Antibody Fv variants against the archaeal UPF0248 protein AKJ48_03970

An arginine on a helix of the target, the archaeal UPF0248 protein AKJ48_03970, sat where the antibody's heavy chain (HC) and light chain (LC) met, and in the starting design it paired with aspartates from both. All structures and binding effects described here were predicted computationally, and none is an experimental finding.

Target sequence: MGPRDILNKLKWHPDFSLKGAKITIIHRGAPDDKRVIKGEDITEIGSGFMHVGTGLEKVEIPYHRVLKVETPEKVIWERR

Starting design: VH: QITLKESGPTLVKPTQTLTLTCTFSGFSLNNILVFVSWIRQPPGKALEWLASIFYEDYKNYNPSLKSRLTVTKDTSKNQVVLTMTNMDPVDTATYYCARETVDGADYWGQGTLVTVSS VL: DIQMTQSPSSLSTSVGDRVTITCRASQDIDDFLAWYQQKPGKAPKLLIYDADLLQSGVASRFSGSGSGTDFTFTISSLQPEDVATYFCQQDYGSPYTFGQGTKLEIK

Modelled complex:
């Protein structure tokens, strides 16, 4: 199960939510080359990319940049 | 539409300080996934990354030039400013500012040629 | 610093030909490699990121492949408007270095 499947579970499964979730991505130049995205800022979970934001400020992030997905309670996916 | 434009002097003398301004529109630096970089290209040579500046005023500098570079921003004016001290003829280059995301520099200014000469 | 070595340094070929340009990193950079096109007097244009992902609005004849240290950029069928210099850039680690470029010309 990859990052896309986990994110879809958080978005669509009745027992889960993107709200409160944290998605750690690789982001060159950022502190420790990482950024943490809030689950509620994800606007679309596409076939190859997740979309963050809307309009001209939308950023498309390929799933291989995802390092970790966690809920407030636990880490639910982590790249090995 | 997203645009960036570099402005500043086109001729500086050796030892002087260069100040360049990047003015952009169509995006803002209040998105943690977007940042602005300065990149230069000497005539006929490879591109060289100089510095990047992020939403929270975090800055990342090319280590070989770090002592000579300062980058700042004014988010309300959609501007980023590069300062480079102690200019030398080898610093003659076209200087670009670019919008970057995690996926690379997707929008570039047209660049400004800065010549360093007596 | 991570050195990026492109080959060939220049290439002359015919419209419709398949073009292949390579980029080698001095260390493993995973797939954190971008390809840029630069026409004379113009800023670079991003074509490919993360080694093989096509930037939005870029023609499908452009492609990339590779991981680790060896990367390939391909134009499946060269068009007249593809005359340019092509650069790779690694974004694995600071400083984010570029290759020296490959100048592409038409015979």
């Amino acid at each position: 199960m990859g990052p896309r499947d986990i994110l879809n579970k958080l978005k669509w499964h009745p027992d889960f939510s993107l709200k409160g979730a944290k998605i750690t991505i690789i982001h060159r130049g950022a502190p420790d080359d990482k950024r943490v995205i809030k689950g509620e800022d994800i606007t679309e979970i596409g076939s190859g990319f997740m979309h963050v934001g809307t309009g001209l400020e939308k950023v498309e992030i390929p799933y291989h940049r995802v390092l970790k997905v966690e809920t407030p309670e636990k880490v639910i996916w982590e790249r090995r | 539409q997203i645009t960036l434009k570099e402005s500043g002097p086109t001729l500086v003398k050796p030892t002087q300080t260069l100040t360049l301004t990047c003015t952009f529109s169509g995006f803002s630096l209040n998105n943690i996934l977007v940042f602005v970089s300065w990149i230069r290209q000497p005539p006929g040579k490879a591109l060289e990354w100089l510095a990047s500046i992020f939403y929270e005023d975090y800055k990342n500098y090319n280590p070989s030039l770090k002592s000579r570079l300062t980058v700042t921003k004014d988010t309300s004016k959609n501007q980023v400013v590069l300062t480079m001290t102690n200019m030398d003829p080898v610093d003659t280059a076209t200087y670009y500012c670019a919008r970057e995301t995690v996926d690379g520099a997707d929008y570039w200014g047209q660049g400004t040629l800065v010549t360093v000469s007596s | 610093d991570i050195q990026m070595t492109q080959s060939p340094s220049s290439l002359s070929t015919s419209v419709g030909d398949r073009v292949t340009i390579t980029c080698r990193a001095s260390q493993d950079i995973d797939d954190f490699l971008a390809w840029y096109q630069q026409k004379p007097g113009k800023a670079p244009k991003l074509l490919i990121y993360d080694a093989d992902l096509l930037q939005s609005g870029v023609a499908s004849r452009f492609s990339g492949s590779g991981s680790g240290t060896d990367f390939t950029f391909t134009i499946s069928s060269l068009q007249p408007e593809d005359v340019a210099t092509y650069f790779c850039q690694q974004d694995y680690g600071s400083p984010y270095t570029f290759g020296q470029g490959t100048k592409l010309e038409i015979k």

Numbering is sequential along each chain, and residues without an HC or LC label are the target's. The helical arginine was Arg65. Nearby, a loop from His27 to Pro31 presented a second arginine, Arg28, while the strand residues Ile37, Val52, Val59 and Ile61 formed a hydrophobic patch. Each trial was made on the working design, the best variant up to that point.

Trial 1 combined HC Y58M with LC F32E and came out behind in the prediction. HC Tyr58 had rested on Ala30 and Pro31, and LC Phe32 on Ile26 and Arg65. The variant could not be placed reliably on the target, and neither replacement could be blamed alone.

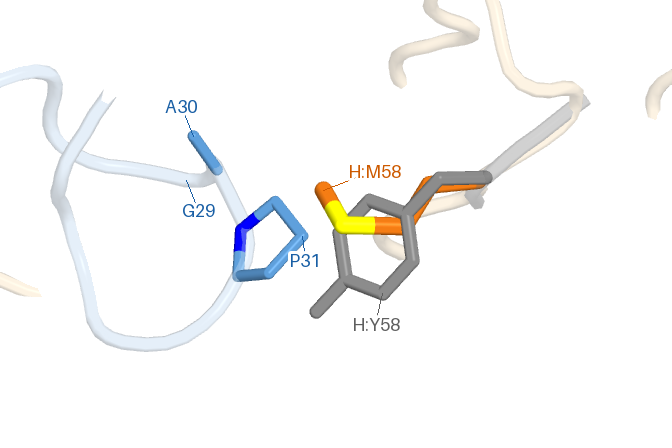
HC Y58M is shown near Gly29, Ala30 and Pro31, with the old side chain gray, the new one orange and target residues blue. Dashes in these pictures mark polar contacts in a single prediction; the description keeps to bonds found in a majority of the models.

Trial 2, LC Y96Q in CDR-L3, was predicted to bind better and was kept. The tyrosine had touched Arg28 and Gly29 and hydrogen-bonded to the Gly29 backbone. The glutamine made no lasting contact, but HC Asn60 gained a bond to that backbone, so the benefit may have been indirect.

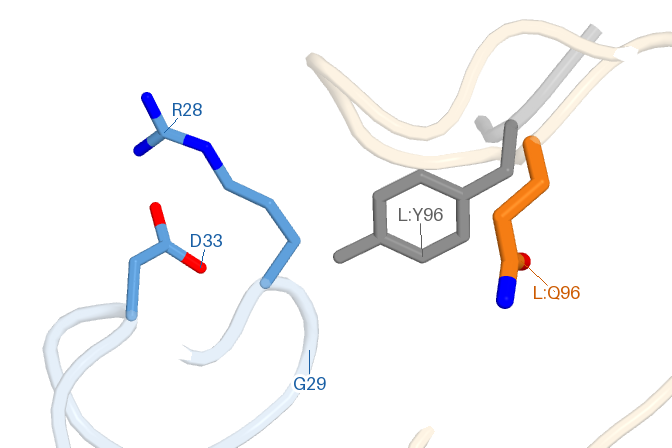
LC Y96Q is shown with Arg28, Gly29 and Asp33.

Trial 3 paired HC Y58K with the reversion LC Q96Y and came out far ahead in the prediction, so both were carried forward. The CDR-H2 lysine still lay against Ala30 and Pro31 and added a hydrogen bond to the Gly29 backbone, while LC Tyr96 only grazed the loop. Since HC Lys58 was now the sole difference from the start, it accounted for the net gain, probably by combining packing with a polar tip.

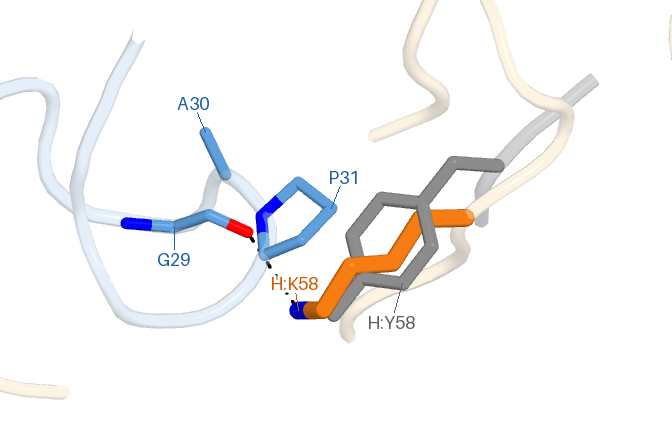
HC Y58K is shown with Gly29, Ala30 and Pro31.

With HC I32S and HC L33F in trial 4, predicted affinity was far lower. Both CDR-H1 positions kept their contacts, the serine with Arg35 and the phenylalanine with the hydrophobic patch, but HC Thr101 lost Val59. The ring may have crowded the patch, although its effect could not be separated from the serine's.

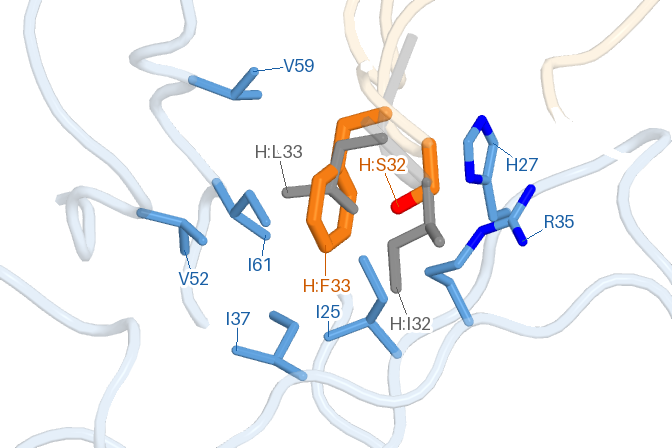
HC I32S and HC L33F are shown with Arg35, Ile37, Val52, Val59 and Ile61.

HC F54D, in trial 5, was computed to be strongly unfavorable. The CDR-H2 phenylalanine had covered Gly29 and Ala30, and no dependable complex emerged with aspartate. A small charged group was presumably a poor cover for this uncharged stretch of loop.

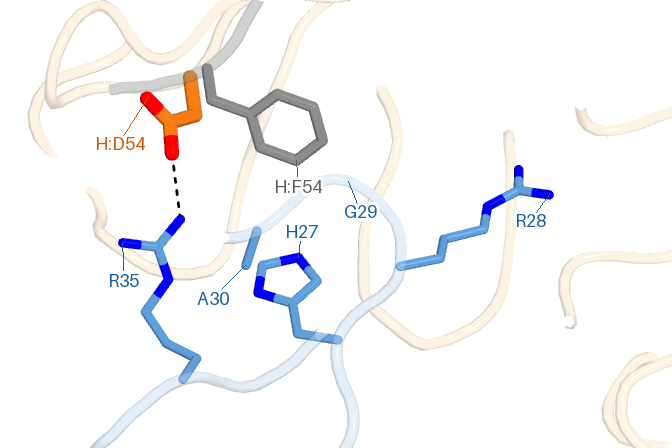
HC F54D is shown beside His27, Gly29 and Ala30.

Trial 6 tried HC F54Y, which left predicted affinity about the same and was not kept. Tyrosine preserved the packing on Gly29 and Ala30 and added a hydrogen bond to the Arg28 backbone. Together with the aspartate result, this suggested that the ring mattered more than the hydroxyl.

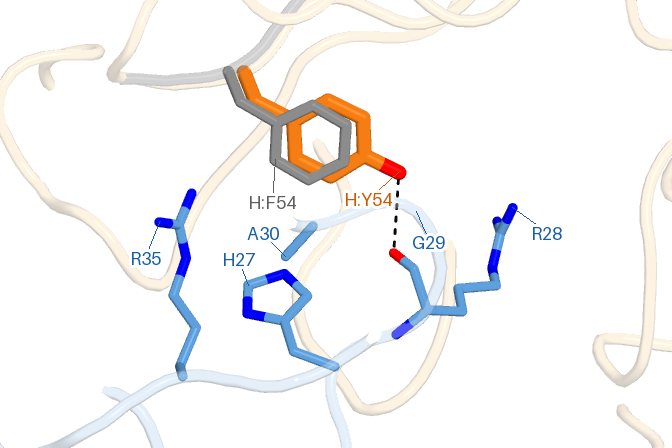
HC F54Y is shown beside Arg28, Gly29 and Ala30.

In trial 7, HC Y55P and HC D103N came out ahead in the prediction and entered the working design. HC position 55 hardly reached Arg35 in either form. In CDR-H3, HC Asp103 had by now only brushed Glu60, Pro62 and Arg65, whereas asparagine hydrogen-bonded to the Glu60 backbone. Removing a negative charge near Glu60 may also have helped, but neither replacement was tested alone.

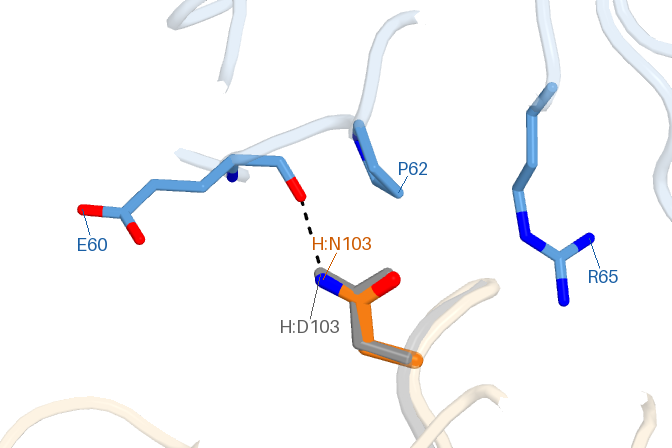
HC D103N is shown with Glu60, Pro62 and Arg65.

Trial 8, HC E56F with HC N60D, was predicted to bind far worse. HC Glu56 had touched Pro31 and formed a salt bridge with Arg35, and HC Asn60 had bonded to the Gly29 backbone. The new binding geometry was uncertain, but phenylalanine cannot form a salt bridge and aspartate lacks the amide's hydrogen-bond donor, so either could have contributed.

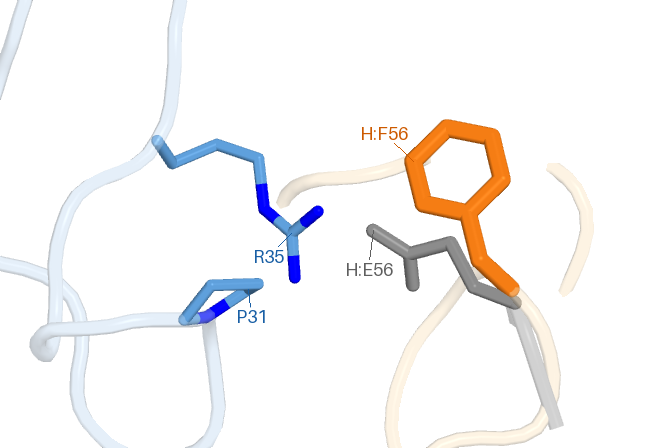
HC E56F is shown with Pro31 and Arg35.

HC K58R in trial 9 came out far behind in the prediction. Arginine kept the positive charge and the Pro31 contact but lost Ala30 and the bond to Gly29, and several distant contacts shifted. Charge alone was apparently insufficient, and the broad guanidinium group may have fitted the loop less well than lysine's slim amine.

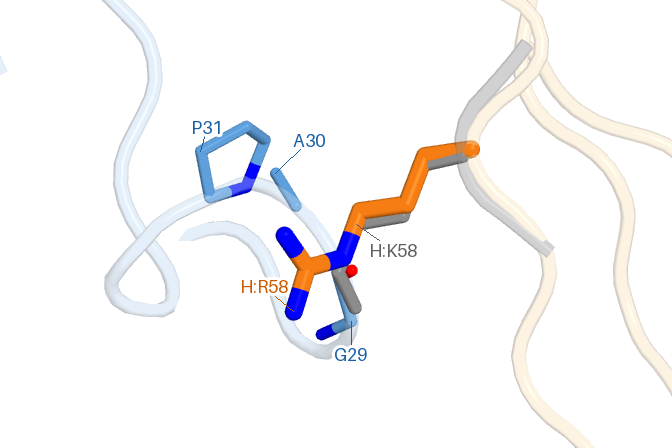
HC K58R is shown with Gly29, Ala30 and Pro31.

For HC F35G in trial 10, predicted affinity was lower. The phenylalanine had leaned on His27, and glycine offered nothing in its place. HC Phe54 picked up His27 but left Ala30, and HC Lys58 lost its bond to Gly29, suggesting that HC Phe35 also helped position its neighbors.

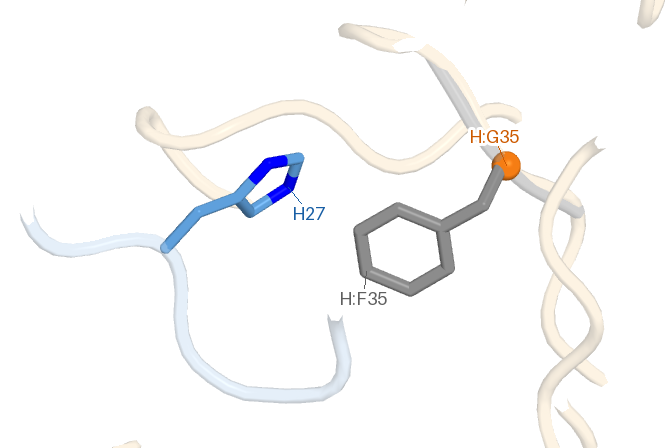
HC F35G is shown with His27.

Trial 11 joined HC G26Y to HC V102Q and was computed to be unfavorable. The tyrosine gained packing on Leu56. The glutamine still touched His27 and Arg65 but lacked the bond from the valine's backbone to Arg65, and LC contacts with Ile26 and Arg28 were lost. A compact side chain may suit HC position 102 better, though the pairing left this unproven.

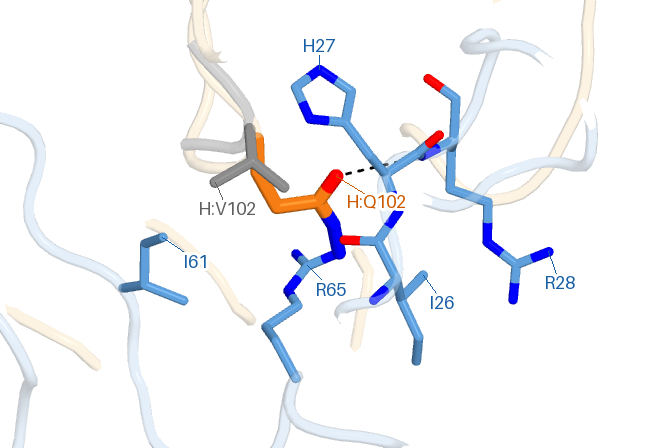
HC V102Q is shown with His27, Arg28 and Arg65.

Trial 12, LC D31G in CDR-L1, made no clear difference to the prediction and was set aside. The aspartate had only skimmed His64, so little was lost when glycine made no stable contact.

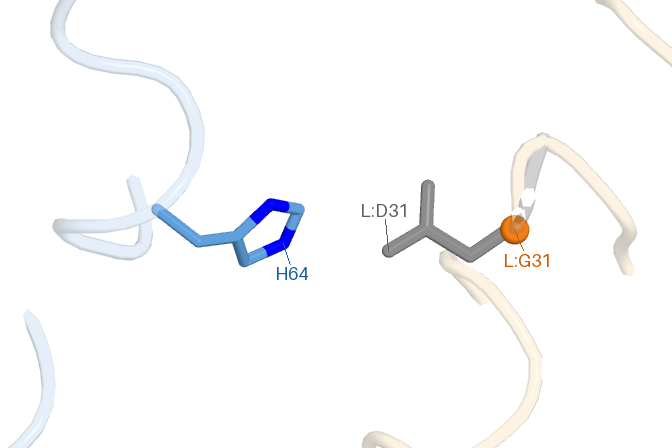
LC D31G is shown with His64.

With HC E56Y and LC Y49M, trial 13 was predicted to bind far worse. The replacements removed the acid paired with Arg35 and a framework ring that had lain against Phe49 and Pro62. No trustworthy placement was found, so the cost could not be divided between them.

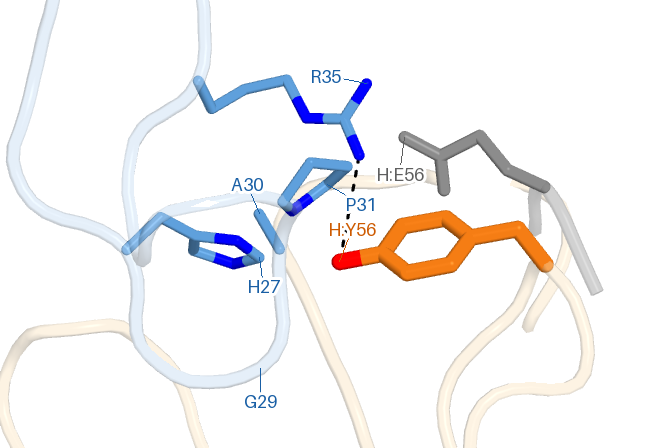
HC E56Y is shown near Pro31 and Arg35.

LC D31L in trial 14 came out about level in the prediction and was not kept. Leucine packed against His64, while LC Phe32 lost its contact with Arg28. As aspartate, glycine and leucine fared alike, the position appeared tolerant.

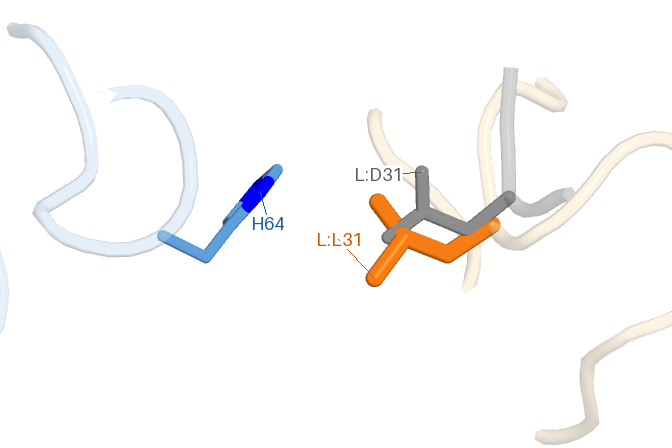
LC D31L is shown with His64.

Trial 15 tested LC F32E alone, and predicted affinity was higher. The phenylalanine had packed against Ile26, Arg28 and Arg65, whereas glutamate formed salt bridges with both arginines, plausibly a better match for this positive patch. It joined the working design. The setback in trial 1 may therefore have come from HC Y58M or from the different surrounding residues at that stage.

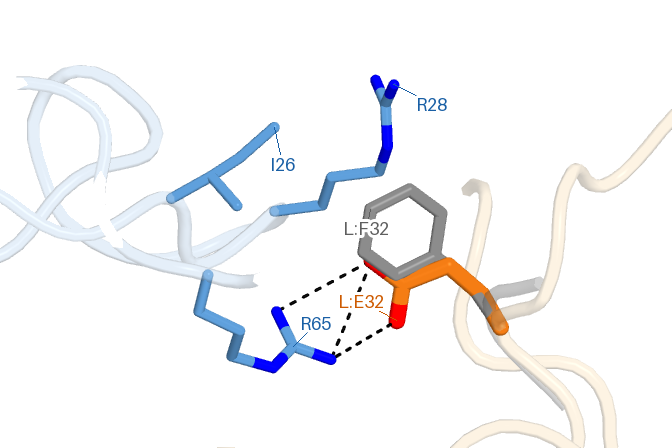
LC F32E is shown with Ile26, Arg28 and Arg65.

The reversion HC K58Y in trial 16 was computed to be strongly unfavorable. Tyrosine touched only Pro31, giving up Ala30 and the Gly29 hydrogen bond, much as arginine had.

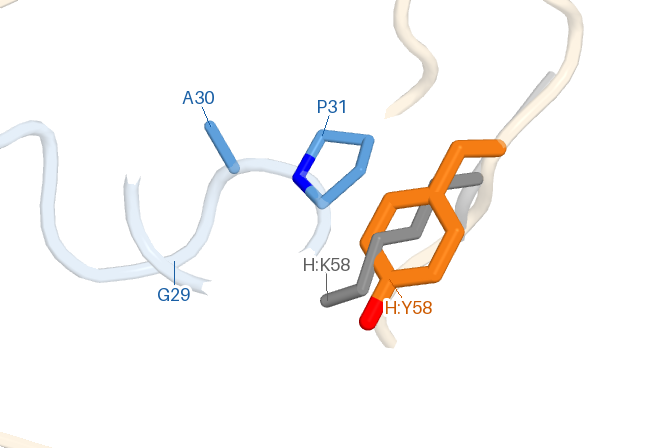
HC K58Y is shown with Gly29, Ala30 and Pro31.

Trial 17, HC S28V in CDR-H1, left predicted binding essentially unchanged and was not adopted. Both residues bonded to Glu57 through their own backbone, which probably explained why the side chain mattered little.

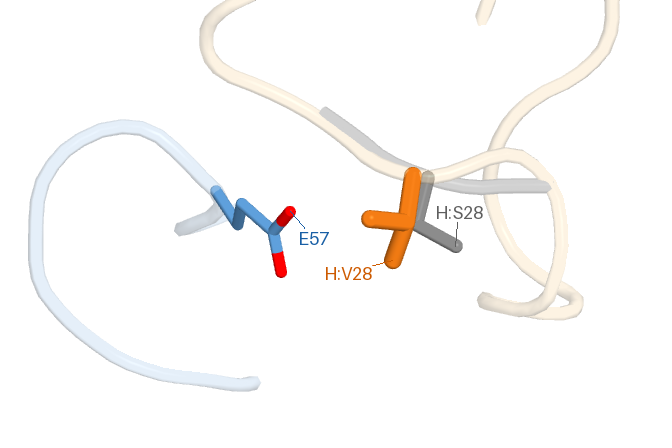
HC S28V is shown with Glu57.

Trial 18 combined HC K58Y with LC Y96F and came out about even in the prediction, leaving the working design as it was. HC Tyr58 again touched only Pro31, LC Phe96 settled against Gly29, and LC Glu32 lost its bridge to Arg28. Comparison with trial 16 showed that LC Y96F offset a large penalty, which these contacts only partly explained. Along with trial 2, it suggested that tyrosines at both positions suited the loop poorly.

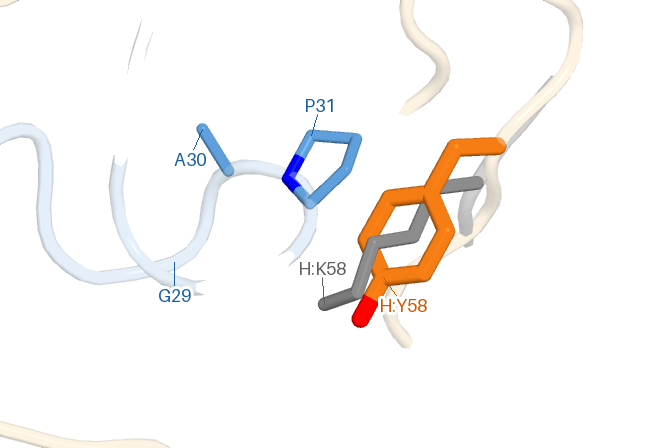
HC K58Y is drawn beside Gly29, Ala30 and Pro31.

The best design overall was that of trial 15, carrying HC Y55P, HC Y58K, HC D103N and LC F32E. It was predicted to bind far better than the start, with a confidently modelled interface.

Final design: VH: QITLKESGPTLVKPTQTLTLTCTFSGFSLNNILVFVSWIRQPPGKALEWLASIFPEDKKNYNPSLKSRLTVTKDTSKNQVVLTMTNMDPVDTATYYCARETVNGADYWGQGTLVTVSS VL: DIQMTQSPSSLSTSVGDRVTITCRASQDIDDELAWYQQKPGKAPKLLIYDADLLQSGVASRFSGSGSGTDFTFTISSLQPEDVATYFCQQDYGSPYTFGQGTKLEIK

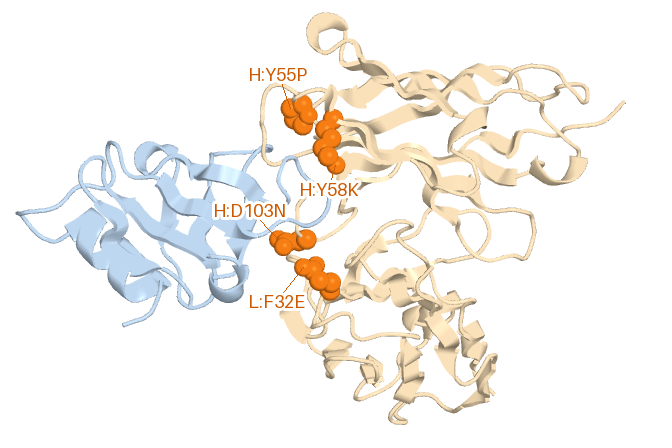
The whole final complex is shown with the target pale blue, the binder pale orange and the side chains that differ from the start as orange spheres.

Overall, the predictions favored acids facing the target's arginines: LC Glu32 at Arg28 and Arg65, alongside the retained LC Asp50 at Arg65 and HC Glu56 at Arg35. The His27 to Pro31 loop was best served by aromatic rings at HC positions 35 and 54, with HC Lys58 and HC Asn60 bonding to the Gly29 backbone. The best design also kept moderately sized hydrophobic residues, HC Leu33 on the strands and HC Val102 against His27 and Arg65, together with LC Tyr49 on Phe49 and Pro62, and had neutral HC Asn103 at the Glu60 backbone. These four positions, like HC 56 and 60, were changed only in pairs, so their preferences were less certain.

The predictions disfavored aspartate at HC 54, glycine at HC 35, and arginine or tyrosine at HC 58 while LC Tyr96 was present. HC 28 and LC 31 accepted the replacements tried with little predicted effect.